# Reading an antibody interface one edit at a time

The target is a TIGR01244 family phosphatase from *Reinekea*.

Target sequence: MSWTQIADNYFVSPQITLADVEEASRQGFDTIICNRPDAEDPGQPTFEEISAAATRAGMACIHIPMVNINISSAQVEALKPIVAEDKKVLAYCRSGRRSAVLFEATTQG

Starting antibody, heavy chain (H:) then light chain (L:), each numbered sequentially: VH: EVQLVESGGGLVQPGGSLRLSCAASGFTFSDYYSTWVRQAPGKGLEWVSVIIPAGNTNYADSVKGRFTISRHNSKNTLFLQMNSLRAEDTAVYYCARETLSGKMDVWGQGTTVTVSS VL: DIQMTQSPSSLSASVGDRVTITCRASQSIDFLLNWYQQKPGKAPKLLIFAADNLYTGAPSRFSGSGSGTDFTLTISSLQPEDFATYYCQQDIFFTEYTFGQGTKLEIK

In silico complex, binder last:
């Protein structure tokens, strides 16, 4: 499990599994953010599959897909209210880097 | 504007200790990953250590247990405490900031550490 | 540990030439590769991040490409000020980094 803390309540990860979703609930995460478009790699769990598992585990799950590291204003605006809630977040993509870049854009940092 | 300035380098005997400082200006140091990278004479760049905003640290295997990275947030200053110094630690030591996107975009000028008897 | 191997170790080229430097990772690093330029006696400067993104202020003659294990830095028309050593650096682990051994570019 390779969850990297990049801020007090914000963690990034490579692609998560359904088992990781349950583990995130046990660790007190409130929100899963998927920054990965569906069908990037064979065998990739879809956002719908991850979201269903998150809901069963009592967590919010939000899709803000990013095709590359270049950020749109729409992506930033979608993330800002979630960051402002200061809840415990696990965000993922293929490696976690797109997730980190989007978070940085919300903090100017 | 945005600037990093290292200090504290010098000549030291093997087994000795030295503390490097890196003063930051023009930005809030604790909002970034902060790194030390060294370069031995005539050699390439070697990552040494990192501290992240949350305070977690990591070290290259070659220095683990001997070097300690730390940060003084109110002084906007990064430190590298180097103990049990060896000849192979001789290098120019750079501090750098790293953005969450992985860019080491600001570097200091370097400070020279020479370990010899 | 991820090993980063640059090729060539050194090269000479003339002003105006197109120059290509390669970097190979021992395992996939996705697109998480940076390129730095270092002139003698100076600190490194970031040129390219995330494989193919030009850093603000870097000359447009520099470009990067690649993903997975094989990456390329290209200088489209070499200038006298491009005499330097170039380093690639992997960044996939967030708190652990590896630089390539460097490529020294001499202009002749």

Every structure here is a model, and every reported effect rests on how a structure prediction model scored the interface, not on a laboratory measurement.

## The H2 and L1 loops

The first candidate carried two edits to the starting design, H:A54M and L:L32D. H:A54, in the second heavy-chain loop, only grazed target Q5. L:L32, in the first light-chain loop, packed against target R97. The pair was favored by the calculation, and both edits were carried forward. H:M54 now packed against target Q5, A7 and D8, while L:D32 kept its packing on R97 and added a salt bridge to it and a hydrogen bond to S95. A longer nonpolar side chain and a negative charge facing an arginine plausibly both helped, but the candidate cannot divide the credit.

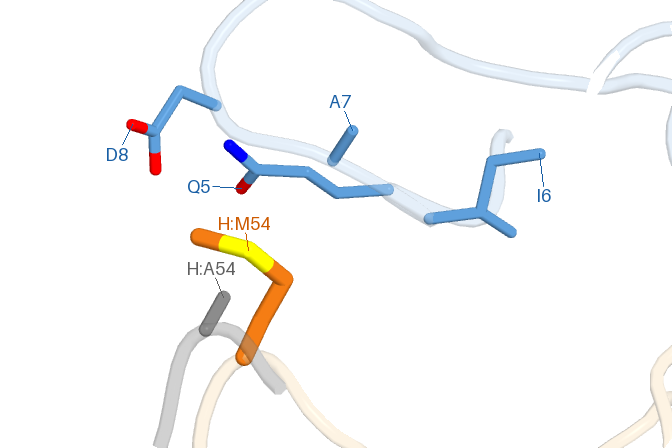
Close-up of H:A54M with target residues Q5, I6, A7 and D8; the old side chain is gray, the new one orange and the target blue. Throughout, dashed lines are the polar contacts of just the one model drawn; the text follows the consensus of the predictions, so the two can differ.

The next candidate tested H:P53N, beside the new methionine. H:P53 had no steady contact with the target. Predicted binding was essentially unchanged, so the edit was not kept. The asparagine side chain did hydrogen-bond to the backbone of target I6, and the backbone of H:S101 gained a hydrogen bond to R97. The contacts do not explain why these additions brought no gain.

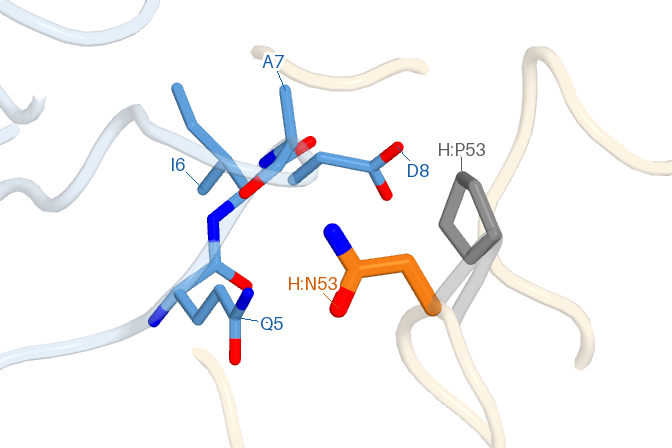
Close-up of H:P53N with target residues Q5, I6, A7 and D8.

## The H3 and L3 loops

H:S101I came next, in the third heavy-chain loop. The serine lay close to target R97, V101 and E104 without holding firmly to any of them. The edit gave a poorer predicted binder and was dropped. H:I101 packed on V101, so it did gain a nonpolar contact. A likely drawback is that isoleucine offers nothing polar to the charged R97 and E104 nearby.

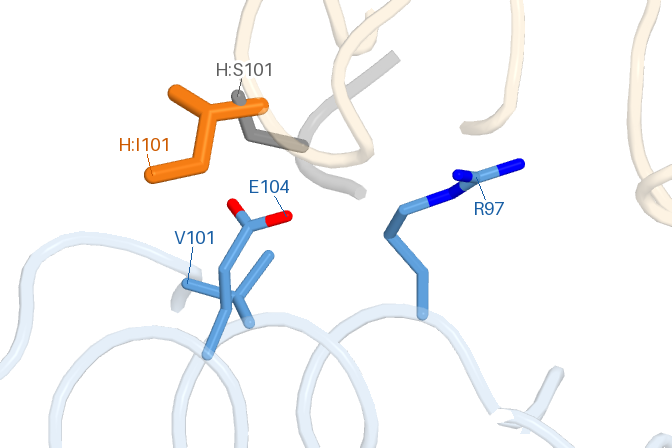
Close-up of H:S101I with target residues R97, V101 and E104.

In the third light-chain loop, L:D91F replaced an aspartate that held target R97 twice, by a salt bridge and by a backbone hydrogen bond. The modelled interaction got weaker, and the working design stayed as it was. L:F91 kept the backbone bond and packed on R97, but the salt bridge was gone. Elsewhere, H:M54 lost its packing on D8 and L:F31 its packing on R97. The simplest inference is that stacking an aromatic ring on the arginine did not make up for the lost charge pair.

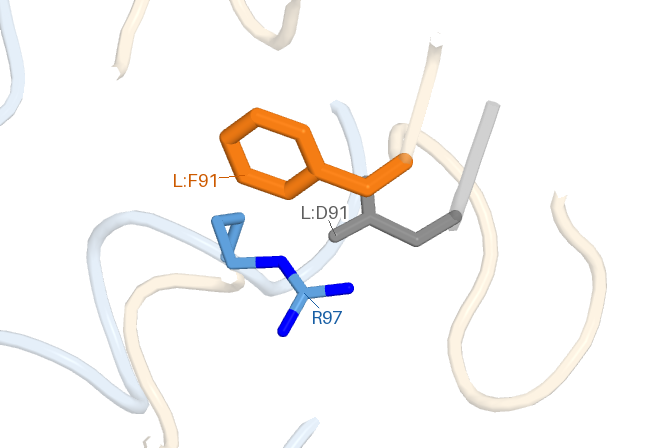
Close-up of L:D91F with target residue R97.

L:F94R altered the same loop. L:F94 packed against target T4, V12, G96, R97 and A100, a broad and largely nonpolar contact. The edit was strongly disfavored by the calculation and was rejected. The model could not place this complex with confidence, so the arginine's contacts cannot be read. Putting a positive charge beside target R97, in place of a nonpolar ring, is a probable cause.

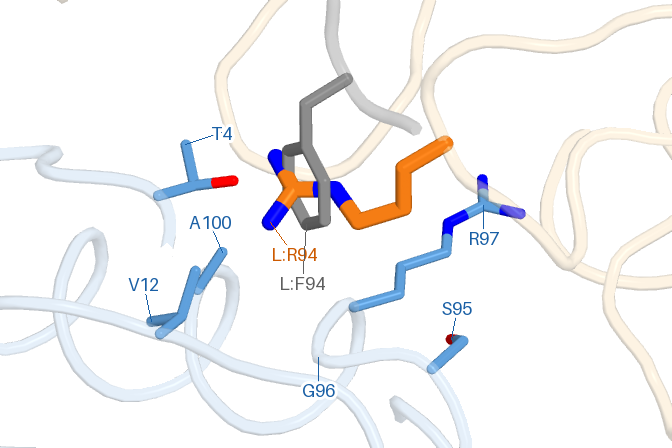
Close-up of L:F94R with target residues T4, V12, S95, G96, R97 and A100.

H:E98I, early in the third heavy-chain loop, changed a residue with no steady target contact. It was a better predicted binder, and the isoleucine joined the working design. H:I98 did not touch the target either, and L:F31 even lost its packing on target R98. The contacts therefore leave this gain unexplained. An edit can matter to the calculation without meeting the target.

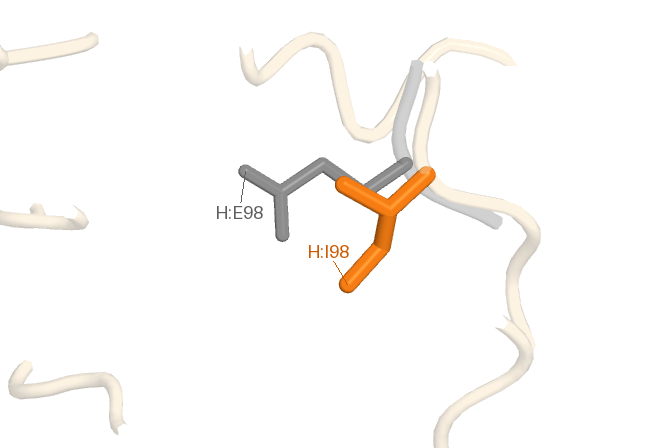
Close-up of H:E98I, with no target residue close enough to be drawn.

## H2 and H3, each paired with L3

Two edits were then combined, H:P53N and L:F93H. H:P53 still had no steady contact, and L:F93 merely brushed target T4. Predicted binding was stronger, and both edits were kept. H:N53 hydrogen-bonded through its side chain to the backbone of target I6 and packed on that residue, while L:H93 still only brushed T4. H:L100 shifted its contacts, gaining F103 but losing I6, A100 and a backbone bond to R97; H:S101 gained packing on V101 and a backbone bond to R97. H:P53N alone had made no difference in an earlier working design, so the histidine may have contributed, but the background had also changed and the question stays open.

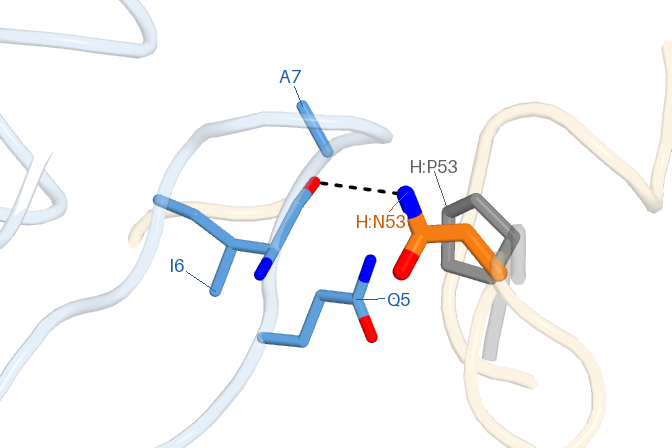
Close-up of H:P53N with target residues Q5, I6 and A7.

The following candidate paired H:S101H with L:F94Q. By now H:S101 hydrogen-bonded to target E104, packed on V101, and made backbone hydrogen bonds to R97 and E104. L:F94 held its packing on T4, V12, G96, R97 and A100. Together the edits made a much poorer predicted binder, and neither was kept. With no reliable placement of the complex, the new contacts are unknown. Glutamine replaces a nonpolar ring with a polar amide, which could account for much of the loss, but the histidine's share cannot be separated.

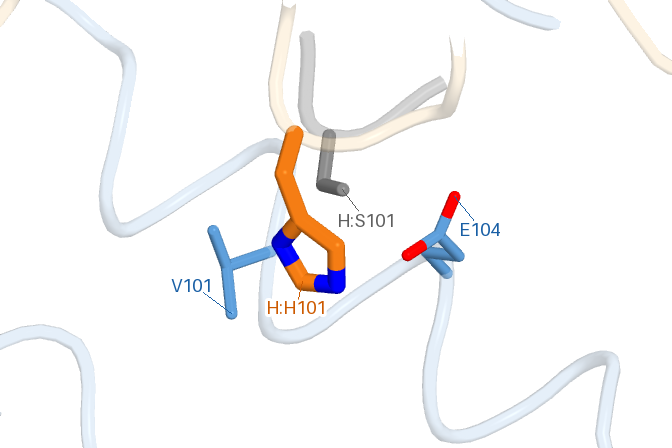
Close-up of H:S101H, laid onto the earlier design's pose, with target residues V101 and E104.

## The H1, H2, L1 and L2 loops

H:Y33F removed one hydroxyl from the first heavy-chain loop. H:Y33 sat at the edge of contact with target T4, Q5 and I6. The edit was favored by the calculation and entered the working design. H:F33 itself touched only I6, and lightly. Around it, H:M54 and H:L100 both packed on I6, and H:L100 regained its backbone bond to R97, while H:S101 lost its backbone bonds to R97 and E104 and its packing on V101. Losing a hydroxyl that had no steady partner on the target may have helped beside nonpolar I6.

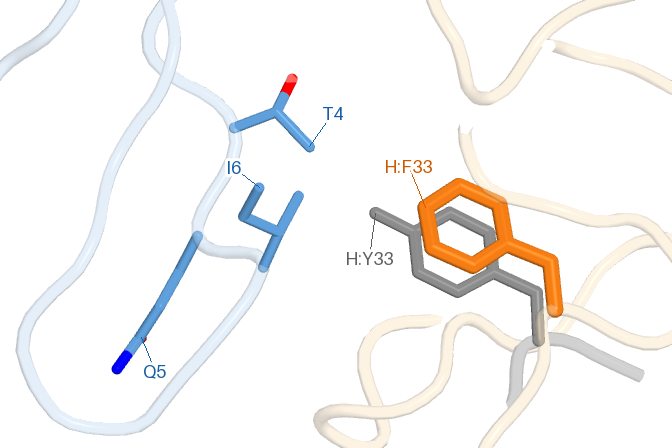
Close-up of H:Y33F with target residues T4, Q5 and I6.

Next came L:D30Q together with L:F94Y. L:D30 packed on target R94 and S95 and formed a salt bridge with R94; L:F94 packed on V12, G96, R97 and A100. The modelled interaction became far weaker, and the working design was left alone. Again the complex could not be placed confidently. Glutamine has no charge with which to keep the salt bridge, but the tyrosine could equally be responsible.

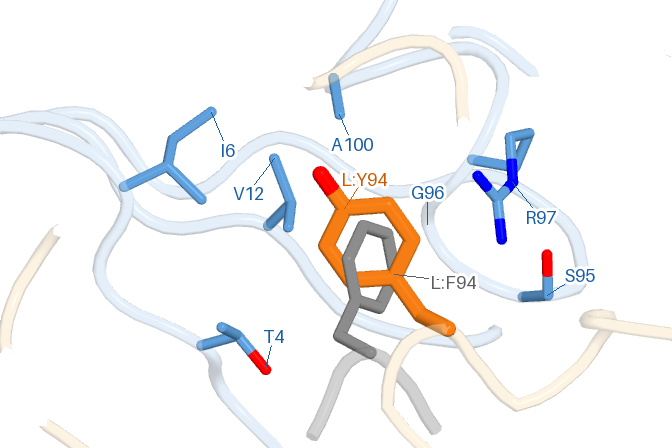
Close-up of L:F94Y with target residues T4, I6, V12, S95, G96, R97 and A100.

H:F33M and H:N53D were tried as a pair. H:F33 lightly touched target I6, and H:N53 both packed on I6 and hydrogen-bonded to its backbone. The calculation disfavored the pair heavily, so both were discarded. H:M33 made no steady contact, H:D53 only brushed Q5, and H:M54 lost its packing on I6, A7 and D8. Exchanging a neutral amide for a charged acid went with the loss of the bond to I6, though the methionine may share the blame.

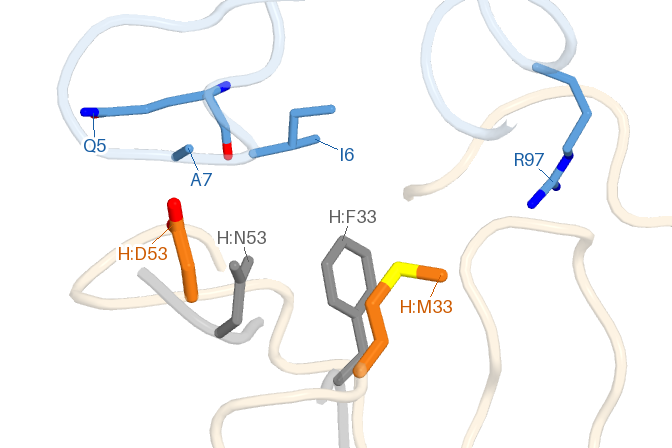
Close-up of H:N53D and H:F33M with target residues Q5, I6, A7 and R97.

Another pair joined L:D32E to L:N53Y, in the second light-chain loop. L:D32 held target R97 by packing and a salt bridge and hydrogen-bonded to S95; L:N53 packed on I69. The result was a poorer predicted binder, and the edits were not adopted. Yet L:E32 kept every contact of the aspartate, and L:Y53 packed on I69 and N70 and hydrogen-bonded to N70. The one recorded loss was L:F31's packing on R98, which hardly settles the matter.

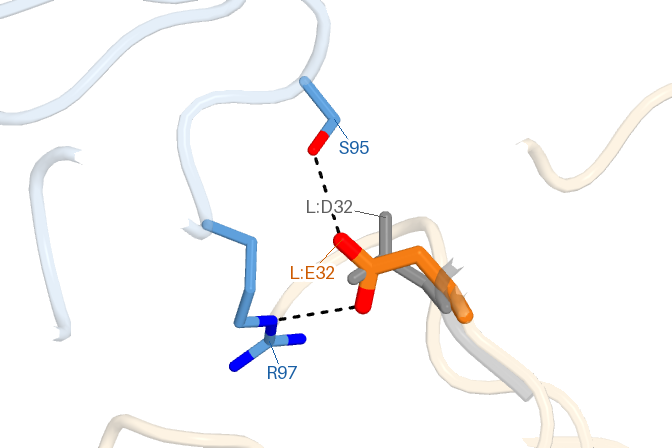
Close-up of L:D32E with target residues S95 and R97.

## L3 again, with L1 and H3

L:F94Y was now tested alone, against the same packing on target V12, G96, R97 and A100. Predicted binding was much weaker, and the phenylalanine stayed. L:Y94 still packed on T4, V12, R97 and A100, but H:L100 lost its packing on I6 and its backbone bond to R97, and L:I92 lost its packing on S95. H:S101 regained a backbone bond to R97 and packing on V101. The added hydroxyl probably suits this largely nonpolar patch badly.

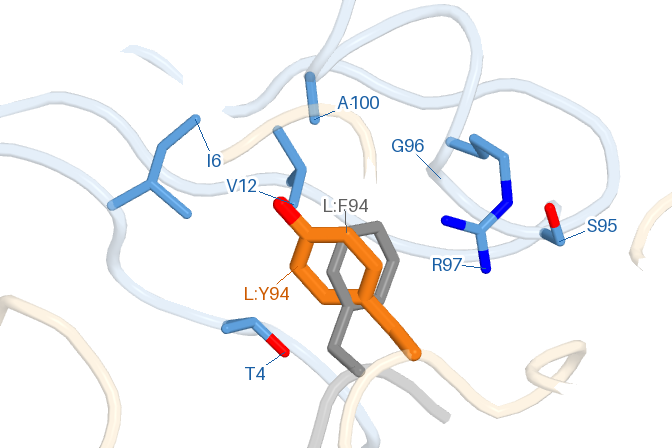
Close-up of L:F94Y with target residues T4, I6, V12, S95, G96, R97 and A100.

The same tyrosine returned alongside L:F31A. L:F31 packed on target I69, R97 and R98. This candidate, too, was strongly disfavored by the calculation and went no further. L:A31 made no steady contact, as its small size would suggest, and L:Y94 packed only on R97 and A100. Since L:F94Y alone had already caused a large predicted loss, the cost of the alanine remains unknown.

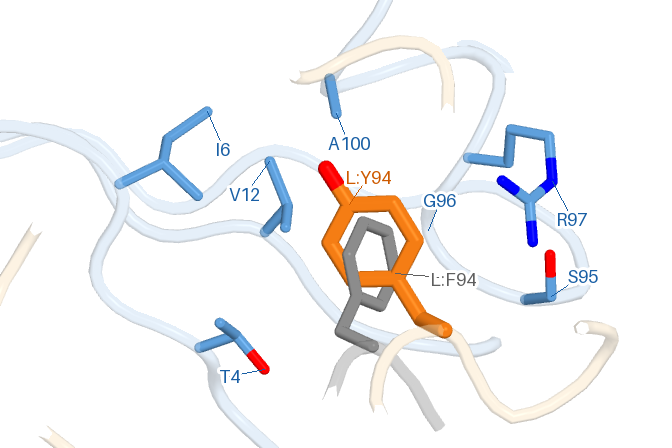
Close-up of L:F94Y with target residues T4, I6, V12, S95, G96, R97 and A100.

L:I92L exchanged one nonpolar side chain for another of the same size. L:I92 packed on target S95. The calculation saw no real difference, and the isoleucine was retained. L:L92 came only loosely near S95, which suggests that this contact carries little weight.

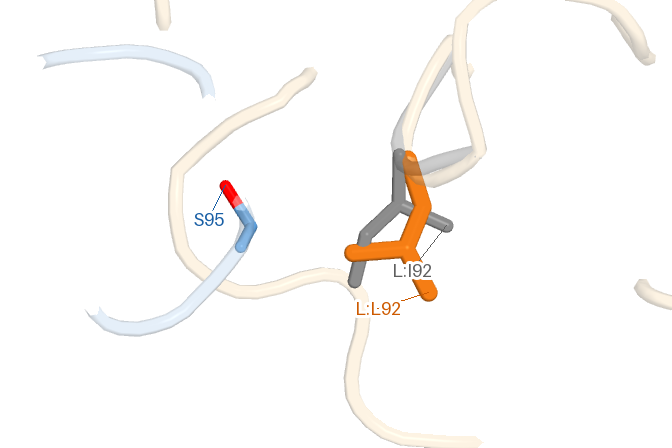
Close-up of L:I92L with target residue S95.

H:G102Y placed a large aromatic side chain where a glycine had just grazed target R97. It was a far poorer predicted binder and was turned down. H:Y102 came near T4, I6, R97 and A100 but packed firmly on none of them. Its bulk may be hard to fit in this part of the loop.

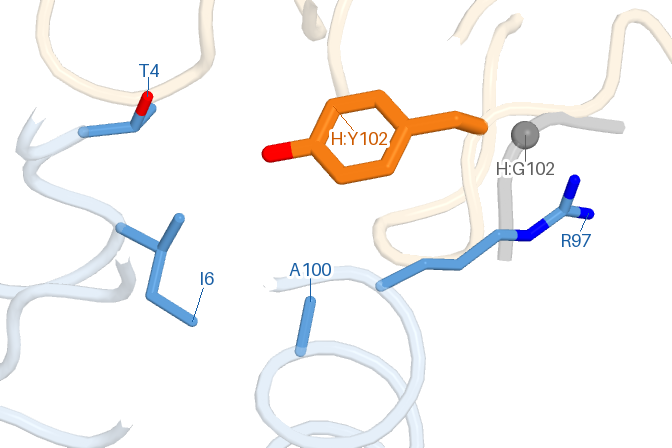
Close-up of H:G102Y with target residues T4, I6, R97 and A100.

## The final design

The best design was the one reached with H:Y33F. It combined H:Y33F, H:P53N, H:A54M, H:E98I, L:L32D and L:F93H, and was a far better predicted binder than the start.

Final sequence: VH: EVQLVESGGGLVQPGGSLRLSCAASGFTFSDYFSTWVRQAPGKGLEWVSVIINMGNTNYADSVKGRFTISRHNSKNTLFLQMNSLRAEDTAVYYCARITLSGKMDVWGQGTTVTVSS VL: DIQMTQSPSSLSASVGDRVTITCRASQSIDFDLNWYQQKPGKAPKLLIFAADNLYTGAPSRFSGSGSGTDFTLTISSLQPEDFATYYCQQDIHFTEYTFGQGTKLEIK

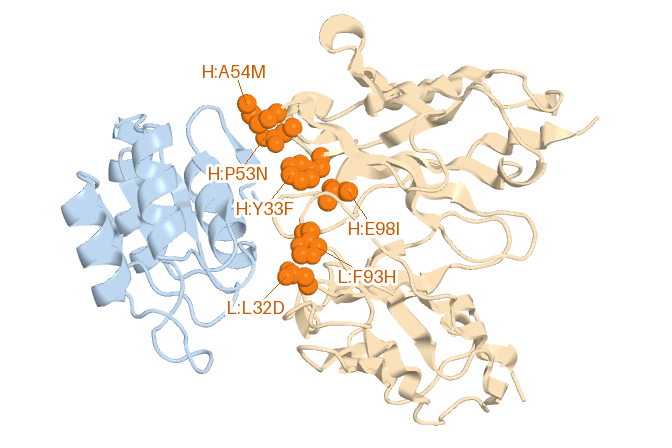
The whole final complex, target pale blue and binder pale orange, with side chains that differ from the start as orange spheres.

## What this target wants from a binder

The predictions favor negative charges facing the target's arginines. L:D91 and L:D32 both pair with R97, and L:D30 pairs with R94. Losing the charge at L:D91 was costly by itself; at L:D30 it was tested only beside a damaging edit, and whether glutamate can serve at L:32 is unsettled.

They favor phenylalanine at L:94 most clearly. Arginine and tyrosine each brought a large predicted loss alone, and glutamine did so in a pair. A nonpolar aromatic ring without a hydroxyl or charge is the safest choice there.

On the heavy chain, H:M54 supplies nonpolar reach across Q5, I6, A7 and D8, and H:N53 a neutral side chain that hydrogen-bonds to the backbone of I6, though each entered with a partner edit. Phenylalanine is favored over tyrosine at H:33. H:L100 and L:F31 also make broad contacts, but neither was tested alone.

The predictions advise against isoleucine at H:101 and bulk at H:102. They tolerate leucine at L:92, and they favor isoleucine at H:98 for reasons the contacts do not reveal.